# Side-chain substitutions in an antibody against a nematode NR LBD protein

The binder covered a mostly helical surface of an NR LBD domain-containing protein from Caenorhabditis remanei, where charged side chains lay among hydrophobic ones. It was an antibody Fv with a heavy chain (HC) and a light chain (LC).

Target sequence: MLTATAPTVVPEEQYGEVKGKLRSLAILKKHPRAFLPELEMFLKAVEMIYSTAETLRQSAATKENTEQIKALMLRSSCYEDILVRVVLGGEKLVDVLGKNSKYRKNCI

Starting design: VH: QVQLQESGPGLVKPSETLSLTCAVSGHSISSGYHWGWIRQPPGRGLEWIGSISLSGTTFTNPSLKSRATISVDTSKNQFSLKLNSVTAADTAVYYCARESLLDLKKMYWGQGTLVTVSS VL: DIQLTQSPSFLSASVGDRVTIICRASQGIYDNLAWYQQKPGKAPKLLIYAADKLQSGVPSRFSGSGSGTEFTLTISSLQPEDFATYYCQQGYKLPLTFGQGTKVEIK

This is the structural model for those sequences.
Amino acid sequence: MLTATAPTVVPEEQYGEVKGKLRSLAILKKHPRAFLPELEMFLKAVEMIYSTAETLRQSAATKENTEQIKALMLRSSCYEDILVRVVLGGEKLVDVLGKNSKYRKNCI
Amino acid sequence: QVQLQESGPGLVKPSETLSLTCAVSGHSISSGYHWGWIRQPPGRGLEWIGSISLSGTTFTNPSLKSRATISVDTSKNQFSLKLNSVTAADTAVYYCARESLLDLKKMYWGQGTLVTVSS
Amino acid sequence: DIQLTQSPSFLSASVGDRVTIICRASQGIYDNLAWYQQKPGKAPKLLIYAADKLQSGVPSRFSGSGSGTEFTLTISSLQPEDFATYYCQQGYKLPLTFGQGTKVEIK
């Protein structure tokens, strides 16, 4: 008898709800301030990060893949916060990403 | 199932600092949500105080921005609120919450703890 | 800040009644509205999000509708466990804000 294969994916609860984050992003994109041209790069980057993480989650459940998904989710958190400040908080992107911004040092 | 439990002194003297901690169980605080505080004065409505993300960004109600500090301790799976220079107007039930700011801003709440500001 | 105004503030009803609560926003918020139920001594519990989406585990007698500036929570047939205070909450713009509440009591 061939042994049942172990799950080939990283458990979803470890990284929150990656599929749910894609749905939440789609909802955010409907917000009028999400159409600001300067946010297009950030929205695309976050979508790419979530999609990459889901692809890695669906692949082999290796330590490398798990650590890579963890790094991707942390980076997405930075972009998420920028989007929340501009879209929901009404701040200008240039002010959020100013010279002393932690986002320039830690995320970008 | 995520569970949130507030803790801290139930009585604080005027002009002092209100300090509360929220212990998170059943879920890692590092999971990419926002972690927040809401208060409800007795017999009154709800007021959002603010929240913090894992990237270190805080979002604070402008009405409390000068007095409120929210912090996170990932090693203890906890986050905290400090509210400076309290008065009787700060008497309320304080709730901690997990917030989904991207996901239509829905909240999952703790049990709440009453903090009374009195001499 | 976005102000949410609920009507009525107080409602007396009987088991089996259809109950309707209205929330009005001071500016358009699209579908960025949630409804919460709060019983005495308890935290608010999420019922409806995105104006009309039922939270998992919430009975189907609860429904939400509306968009823009006017939103409605409906309880199709009021049950004894539904006597509580109901709040709307907007998530369109920071700071997050709540309606003043609607208390539903037994007649």

All structures and outcomes here came from computational prediction, and none was measured. Numbering runs sequentially along each chain and follows no antibody scheme. Binder residues are marked HC or LC, and unmarked residues belong to the target. Each variant was compared with the template, the best design up to that point, which changed only where stated.

## 1. HC Leu102Phe

In the starting design, HC Leu102 of CDR-H3 rested against Leu28 and Glu80. Substituting phenylalanine was predicted to be advantageous, and this variant became the template.

The ring kept both partners and added Ser24, Leu25, Tyr50, Leu83 and Val84. It probably filled this largely hydrophobic patch more completely, outweighing two hydrogen bonds lost elsewhere.

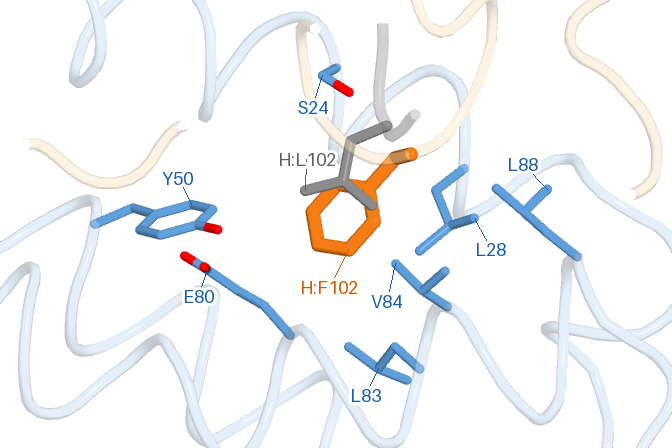
HC Leu102Phe near Leu28, Tyr50, Glu80 and Val84, with the old side chain gray, the new one orange and target residues blue. These views use one predicted model apiece and draw its polar contacts as dashes; the text follows the consensus of the predictions, so the two can differ.

## 2. HC Leu54Ser + HC Thr57Ile

In CDR-H2, HC Leu54 touched Leu74 and Ser77, while HC Thr57 hydrogen-bonded to Asp81, Lys102 and Tyr103. The pair was predicted to be severely damaging.

No reliable binding arrangement emerged. Serine offers little hydrophobic surface and isoleucine has no hydroxyl, so either substitution could have been responsible.

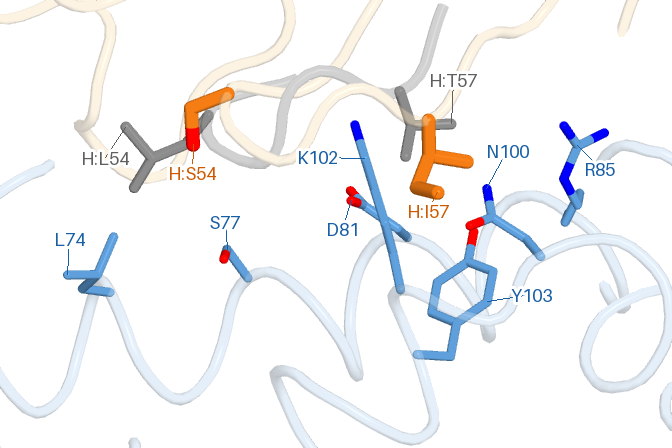
HC Leu54Ser + HC Thr57Ile with Leu74, Ser77, Asp81, Lys102 and Tyr103.

## 3. HC Leu54Phe + LC Gly91Arg

HC Leu54 lay against Leu74 and Ser77, and LC Gly91 of CDR-L3 only grazed Leu88. Enlarging both was predicted to be highly damaging.

The phenylalanine touched Ser77 alone, and the arginine found no new partner. Either may have been too bulky, but their effects could not be separated.

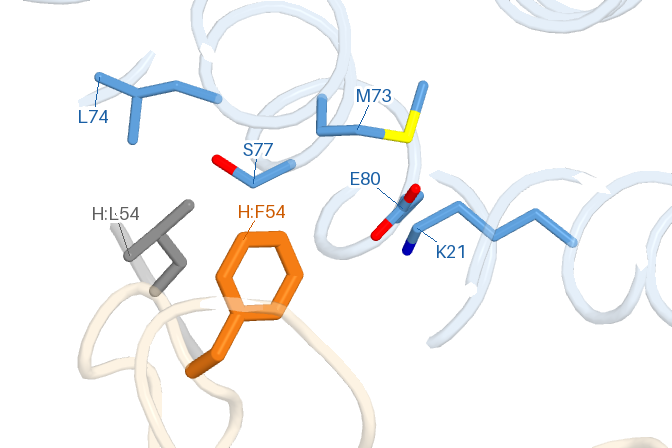
HC Leu54Phe beside Met73, Leu74 and Ser77.

## 4. LC Tyr92Val + LC Leu94Tyr

LC Tyr92 packed against His31 and Pro32, and LC Leu94 against Leu88 and Gly89. Their backbones also hydrogen-bonded to His31 and Leu88, respectively. The prediction for this pair was severely damaging.

The model could not place the antibody with confidence. Shrinking one CDR-L3 side chain while enlarging another may have spoiled the loop's fit.

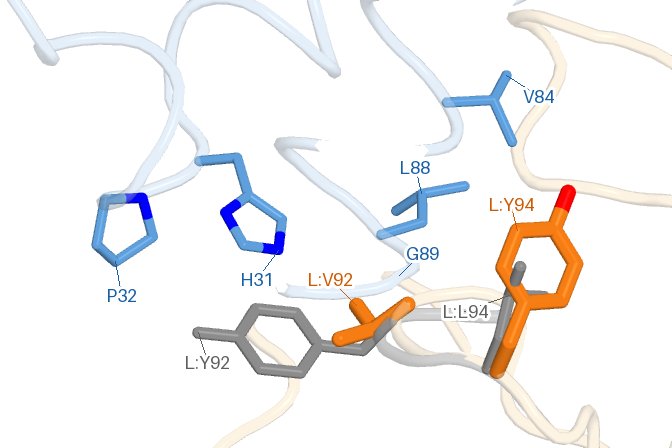
LC Tyr92Val + LC Leu94Tyr laid onto the template's pose, near His31, Pro32, Leu88 and Gly89.

## 5. HC Gly56Ala + LC Tyr92Glu

HC Gly56 in CDR-H2 made marginal contact with Lys102, and LC Tyr92 covered His31 and Pro32. Together these substitutions were predicted to be very damaging.

The complex had no dependable pose, leaving the cause open. Alanine might have strained a turn suited to glycine, while glutamate replaced an aromatic surface with a charge.

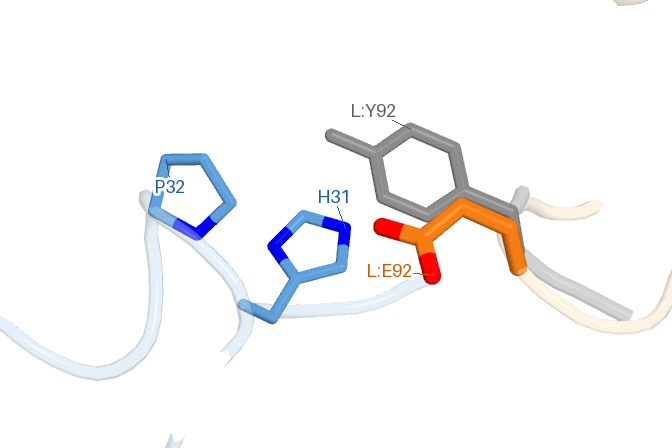
LC Tyr92Glu next to His31 and Pro32.

## 6. HC Gly32Ile + LC Tyr92Ile

HC Gly32 of CDR-H1 formed a backbone hydrogen bond to Lys21, and LC Tyr92 sat against His31 and Pro32. Isoleucine at both positions was predicted to be damaging.

HC Ile32 touched Glu17, Lys21 and Met73 but lacked the hydrogen bond. LC Ile92 still touched His31, yet lost its bond to that residue and its contact with Pro32. Either set of losses could have mattered.

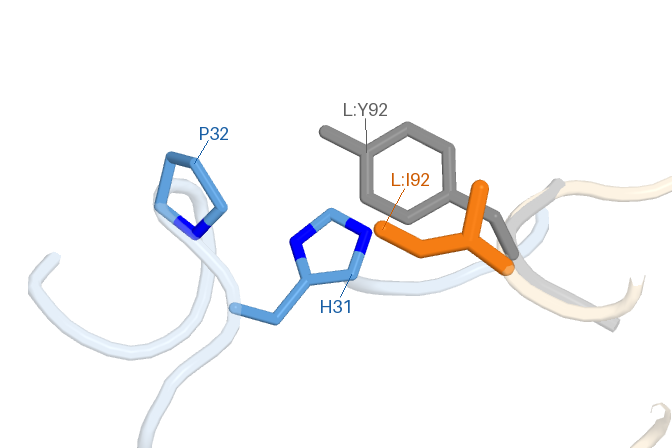
LC Tyr92Ile facing His31 and Pro32.

## 7. HC Gly32Ile

Here HC Gly32, with its backbone bond to Lys21, was replaced alone. This substitution was predicted to be damaging by itself.

Isoleucine packed against Glu17 and Lys21, and the bond again disappeared. A greasy side chain between charged residues was probably poor compensation.

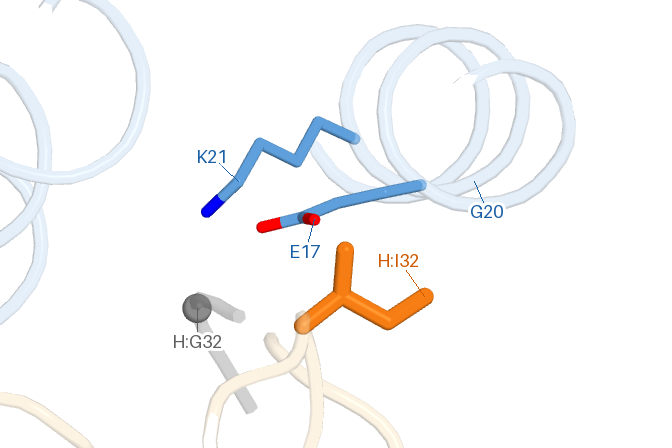
HC Gly32Ile with Glu17, Gly20 and Lys21.

## 8. HC Ser100Tyr

HC Ser100 in CDR-H3 had no consistent contact with the target. Tyrosine there was predicted to be advantageous, and it joined HC Phe102 in the template.

It packed against Lys21, Ser24 and Glu80 and hydrogen-bonded to Tyr50 and Glu80, while HC Asp103 regained a bond to Ser24. The larger residue apparently spanned a gap that serine could not, with a hydroxyl suited to the polar surroundings.

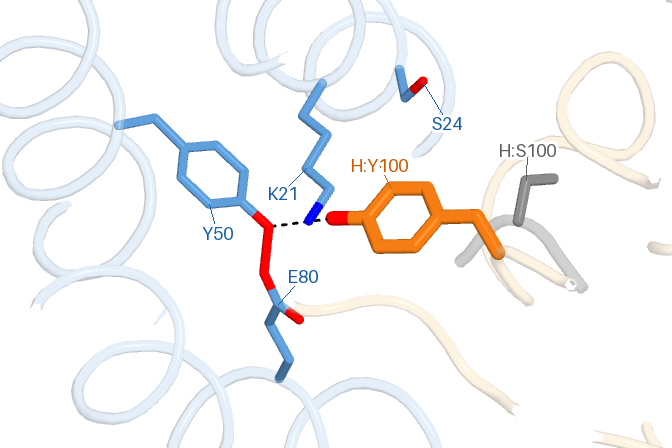
HC Ser100Tyr among Lys21, Ser24, Tyr50 and Glu80.

## 9. LC Tyr92Lys

LC Tyr92 still contacted His31 and Pro32 in the new template. The model rated lysine there as strongly damaging.

Lysine preserved the backbone bond and packing with His31 but missed Pro32, and HC Tyr100 lost Lys21, Ser24 and Tyr50. Aromatic rings pack well against proline, which a flexible, charged chain probably could not imitate.

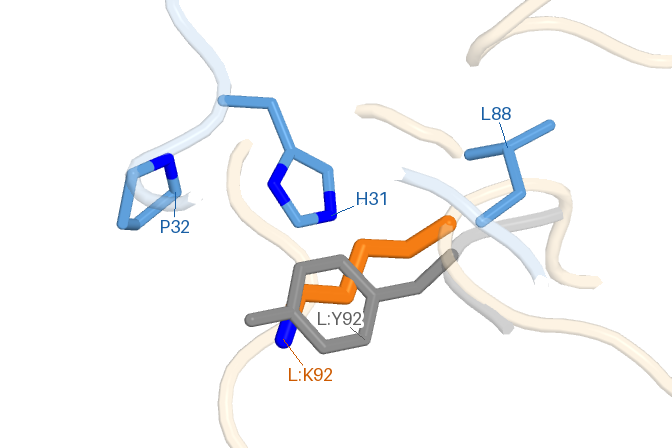
LC Tyr92Lys near His31, Pro32 and Leu88.

## 10. HC Leu101Arg

HC Leu101, between the two aromatic residues added to CDR-H3, touched Val84. Arginine was predicted to be severely damaging.

It formed a salt bridge with Glu80 and a hydrogen bond to Ser77, but came close to the positive charge of Lys21. HC Tyr100 lost both hydrogen bonds and its contact with Ser24. Repulsion and disturbance of this neighbor probably outweighed the new salt bridge.

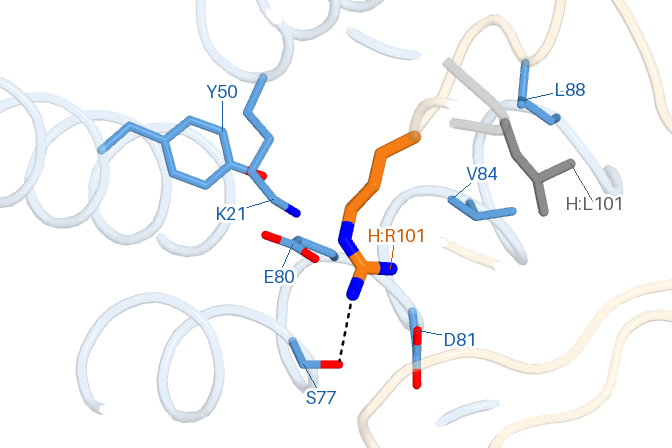
HC Leu101Arg with Lys21, Ser77, Glu80 and Val84.

## 11. LC Gly91Ala

LC Gly91 hardly reached Leu88. Adding a methyl group was predicted to be damaging.

Alanine made no additional contact, so any explanation was indirect. HC Tyr100 lost Lys21, Ser24 and Tyr50, and HC Lys106 approached the like-charged Arg23, suggesting that CDR-H3 had shifted.

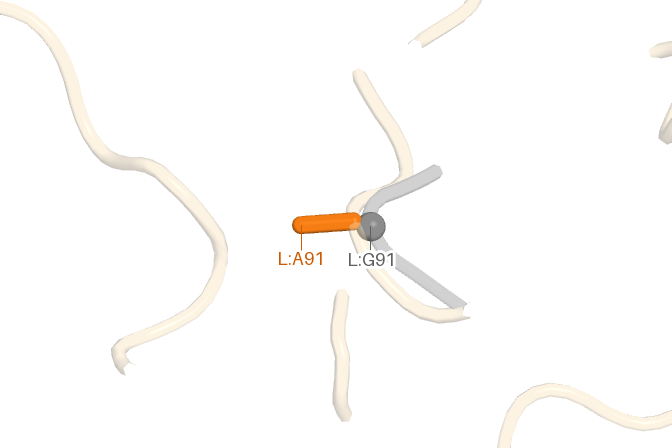
LC Gly91Ala, with no target residue close enough to be drawn.

## 12. HC Ser53Phe

HC Ser53 was one of several CDR-H2 residues hydrogen-bonded to Asp81. A large, damaging effect was predicted for phenylalanine.

The ring touched Glu80, Asp81 and Val84 but could not supply the bond. HC Thr57 also lost its bond to Tyr103, and HC Tyr100 lost Glu80. Covering acidic groups with a nonpolar ring was probably costly.

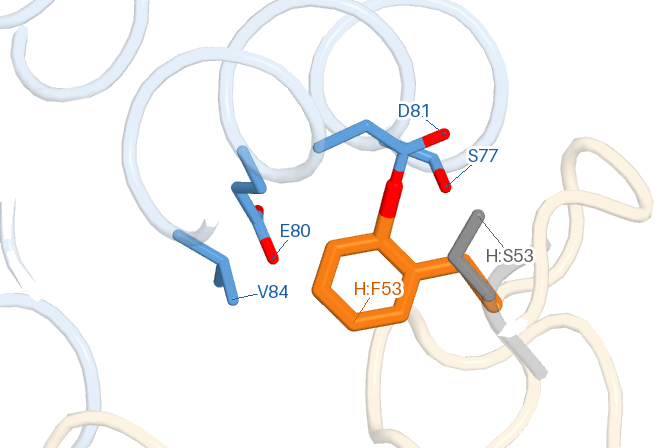
HC Ser53Phe beside Ser77, Glu80, Asp81 and Val84.

## 13. HC Leu54Ile + HC Tyr100Trp

HC Leu54 now touched Met73, Leu74 and Ser77. HC Tyr100 packed against Lys21, Ser24 and Glu80 and bonded to Tyr50 and Glu80. The pair was predicted to be tolerated, with essentially no change, and the template was retained.

Both new residues kept the same packing partners, although tryptophan made neither hydrogen bond. Aromatic bulk may therefore have mattered more than the hydroxyl, unless the two substitutions offset each other.

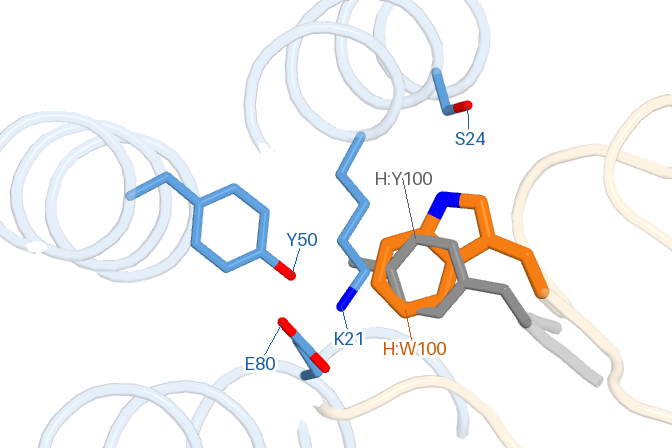
HC Tyr100Trp with Lys21, Ser24, Tyr50 and Glu80.

## 14. HC Tyr33His + LC Tyr30Leu

HC Tyr33 of CDR-H1 hydrogen-bonded to Glu17 and packed against Lys21, while LC Tyr30 of CDR-L1 touched Pro32. Replacing both was predicted to be advantageous, and both substitutions entered the template.

Histidine only brushed Gly16, and leucine lay against Lys30. Elsewhere, HC His27 gained Glu13 and HC Leu101 gained Ser24 and Leu25, while HC Phe102 left Leu28 and Glu80. The smaller side chains may have let the antibody settle differently, but neither could be credited alone.

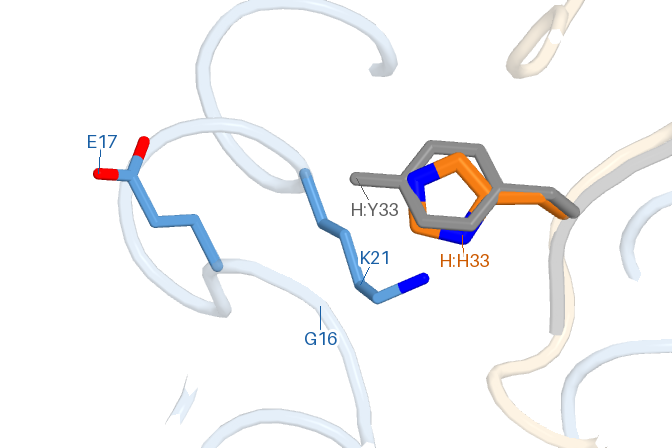
HC Tyr33His near Gly16, Glu17 and Lys21.

## 15. LC Tyr92Glu

LC Tyr92 had kept its contacts with His31 and Pro32. Glutamate, now tested alone, was predicted to be damaging.

It retained the His31 contacts and added another hydrogen bond there, but lost Pro32, as isoleucine and lysine had. Ring packing against the proline seemed to be worth more than the extra bond.

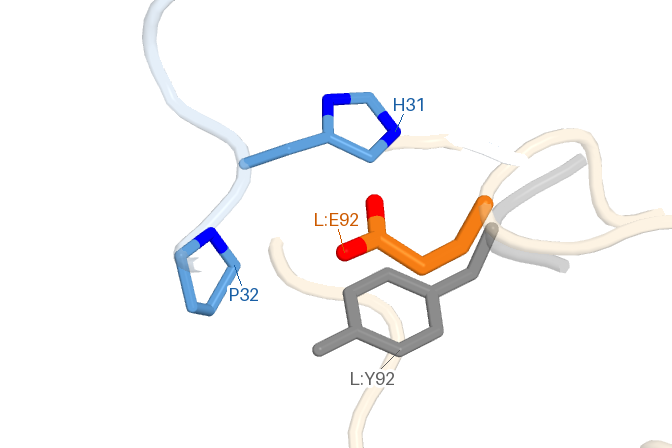
LC Tyr92Glu alongside His31 and Pro32.

## 16. LC Gly91Phe

LC Gly91 remained at the fringe of Leu88. Phenylalanine in its place was predicted to be highly damaging.

The ring added no real target contact, and HC Tyr100 lost Ser24 and both hydrogen bonds. Taken with the alanine and arginine variants, this suggested that a side chain here disturbed the antibody's own loop arrangement.

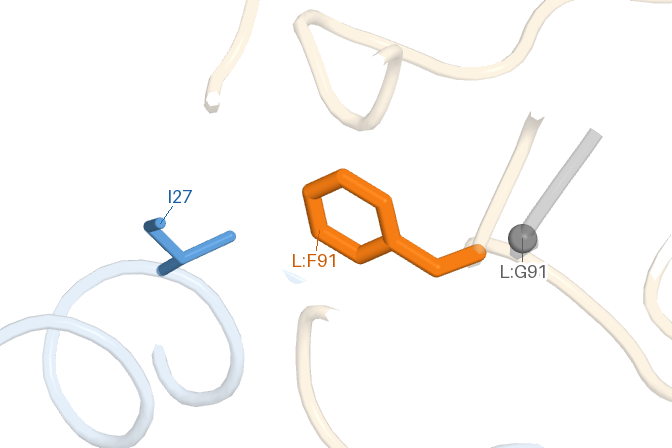
LC Gly91Phe with Ile27.

## 17. LC Leu94Tyr

LC Leu94 packed against Leu88, and their backbones shared a hydrogen bond. Tyrosine alone was predicted to be strongly damaging.

It kept those interactions and also reached Val84 and Gly89, so its own contacts did not explain the result. HC Ser55 lost its packing against Ser77 and Cys78, and HC His27 lost Glu13, hinting that the larger ring shifted the whole antibody.

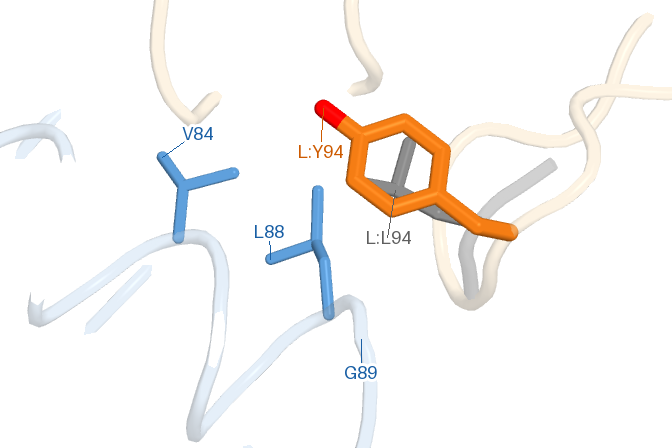
LC Leu94Tyr with Val84, Leu88 and Gly89.

## The final design

The best design was variant 14, carrying HC Tyr33His + HC Ser100Tyr + HC Leu102Phe + LC Tyr30Leu. Its interface was modelled with confidence and predicted to be far better than that of the starting design.

Final sequence: VH: QVQLQESGPGLVKPSETLSLTCAVSGHSISSGHHWGWIRQPPGRGLEWIGSISLSGTTFTNPSLKSRATISVDTSKNQFSLKLNSVTAADTAVYYCAREYLFDLKKMYWGQGTLVTVSS VL: DIQLTQSPSFLSASVGDRVTIICRASQGILDNLAWYQQKPGKAPKLLIYAADKLQSGVPSRFSGSGSGTEFTLTISSLQPEDFATYYCQQGYKLPLTFGQGTKVEIK

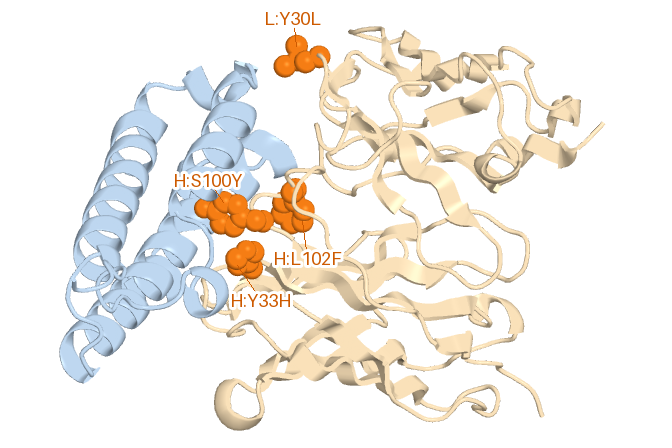
The whole final complex, with the target pale blue, the binder pale orange and the side chains that differ from the start shown as orange spheres.

## What this target wants from a binder

The predictions favored polar partners around Asp81, supplied by HC His34, HC Ser53, HC Ser55 and HC Thr57. Beside them, an aliphatic residue at HC 54 covered Met73 and Leu74, and HC Phe59 covered Val84 and Arg85.

In CDR-H3, they favored a large aromatic at HC 100 against Lys21, Ser24 and Glu80, leucine over arginine at HC 101, and phenylalanine at HC 102, which finally rested on Val84 and Leu88. In CDR-L3, the preferred residues were tyrosine at LC 92 against His31 and Pro32, and leucine at LC 94 against Leu88. Histidine at HC 33 and leucine at LC 30 were supported only as a pair. Salt bridges from HC Asp103 to Arg23 and from LC Asp31 to Lys30 were present in the final model but were not tested.

The predictions argued against replacing the glycines at HC 32 and LC 91, putting a ring at HC 53 or LC 94, placing positive charge near Lys21, and removing the ring at LC 92. New contacts often failed to help when they came at the expense of established ones.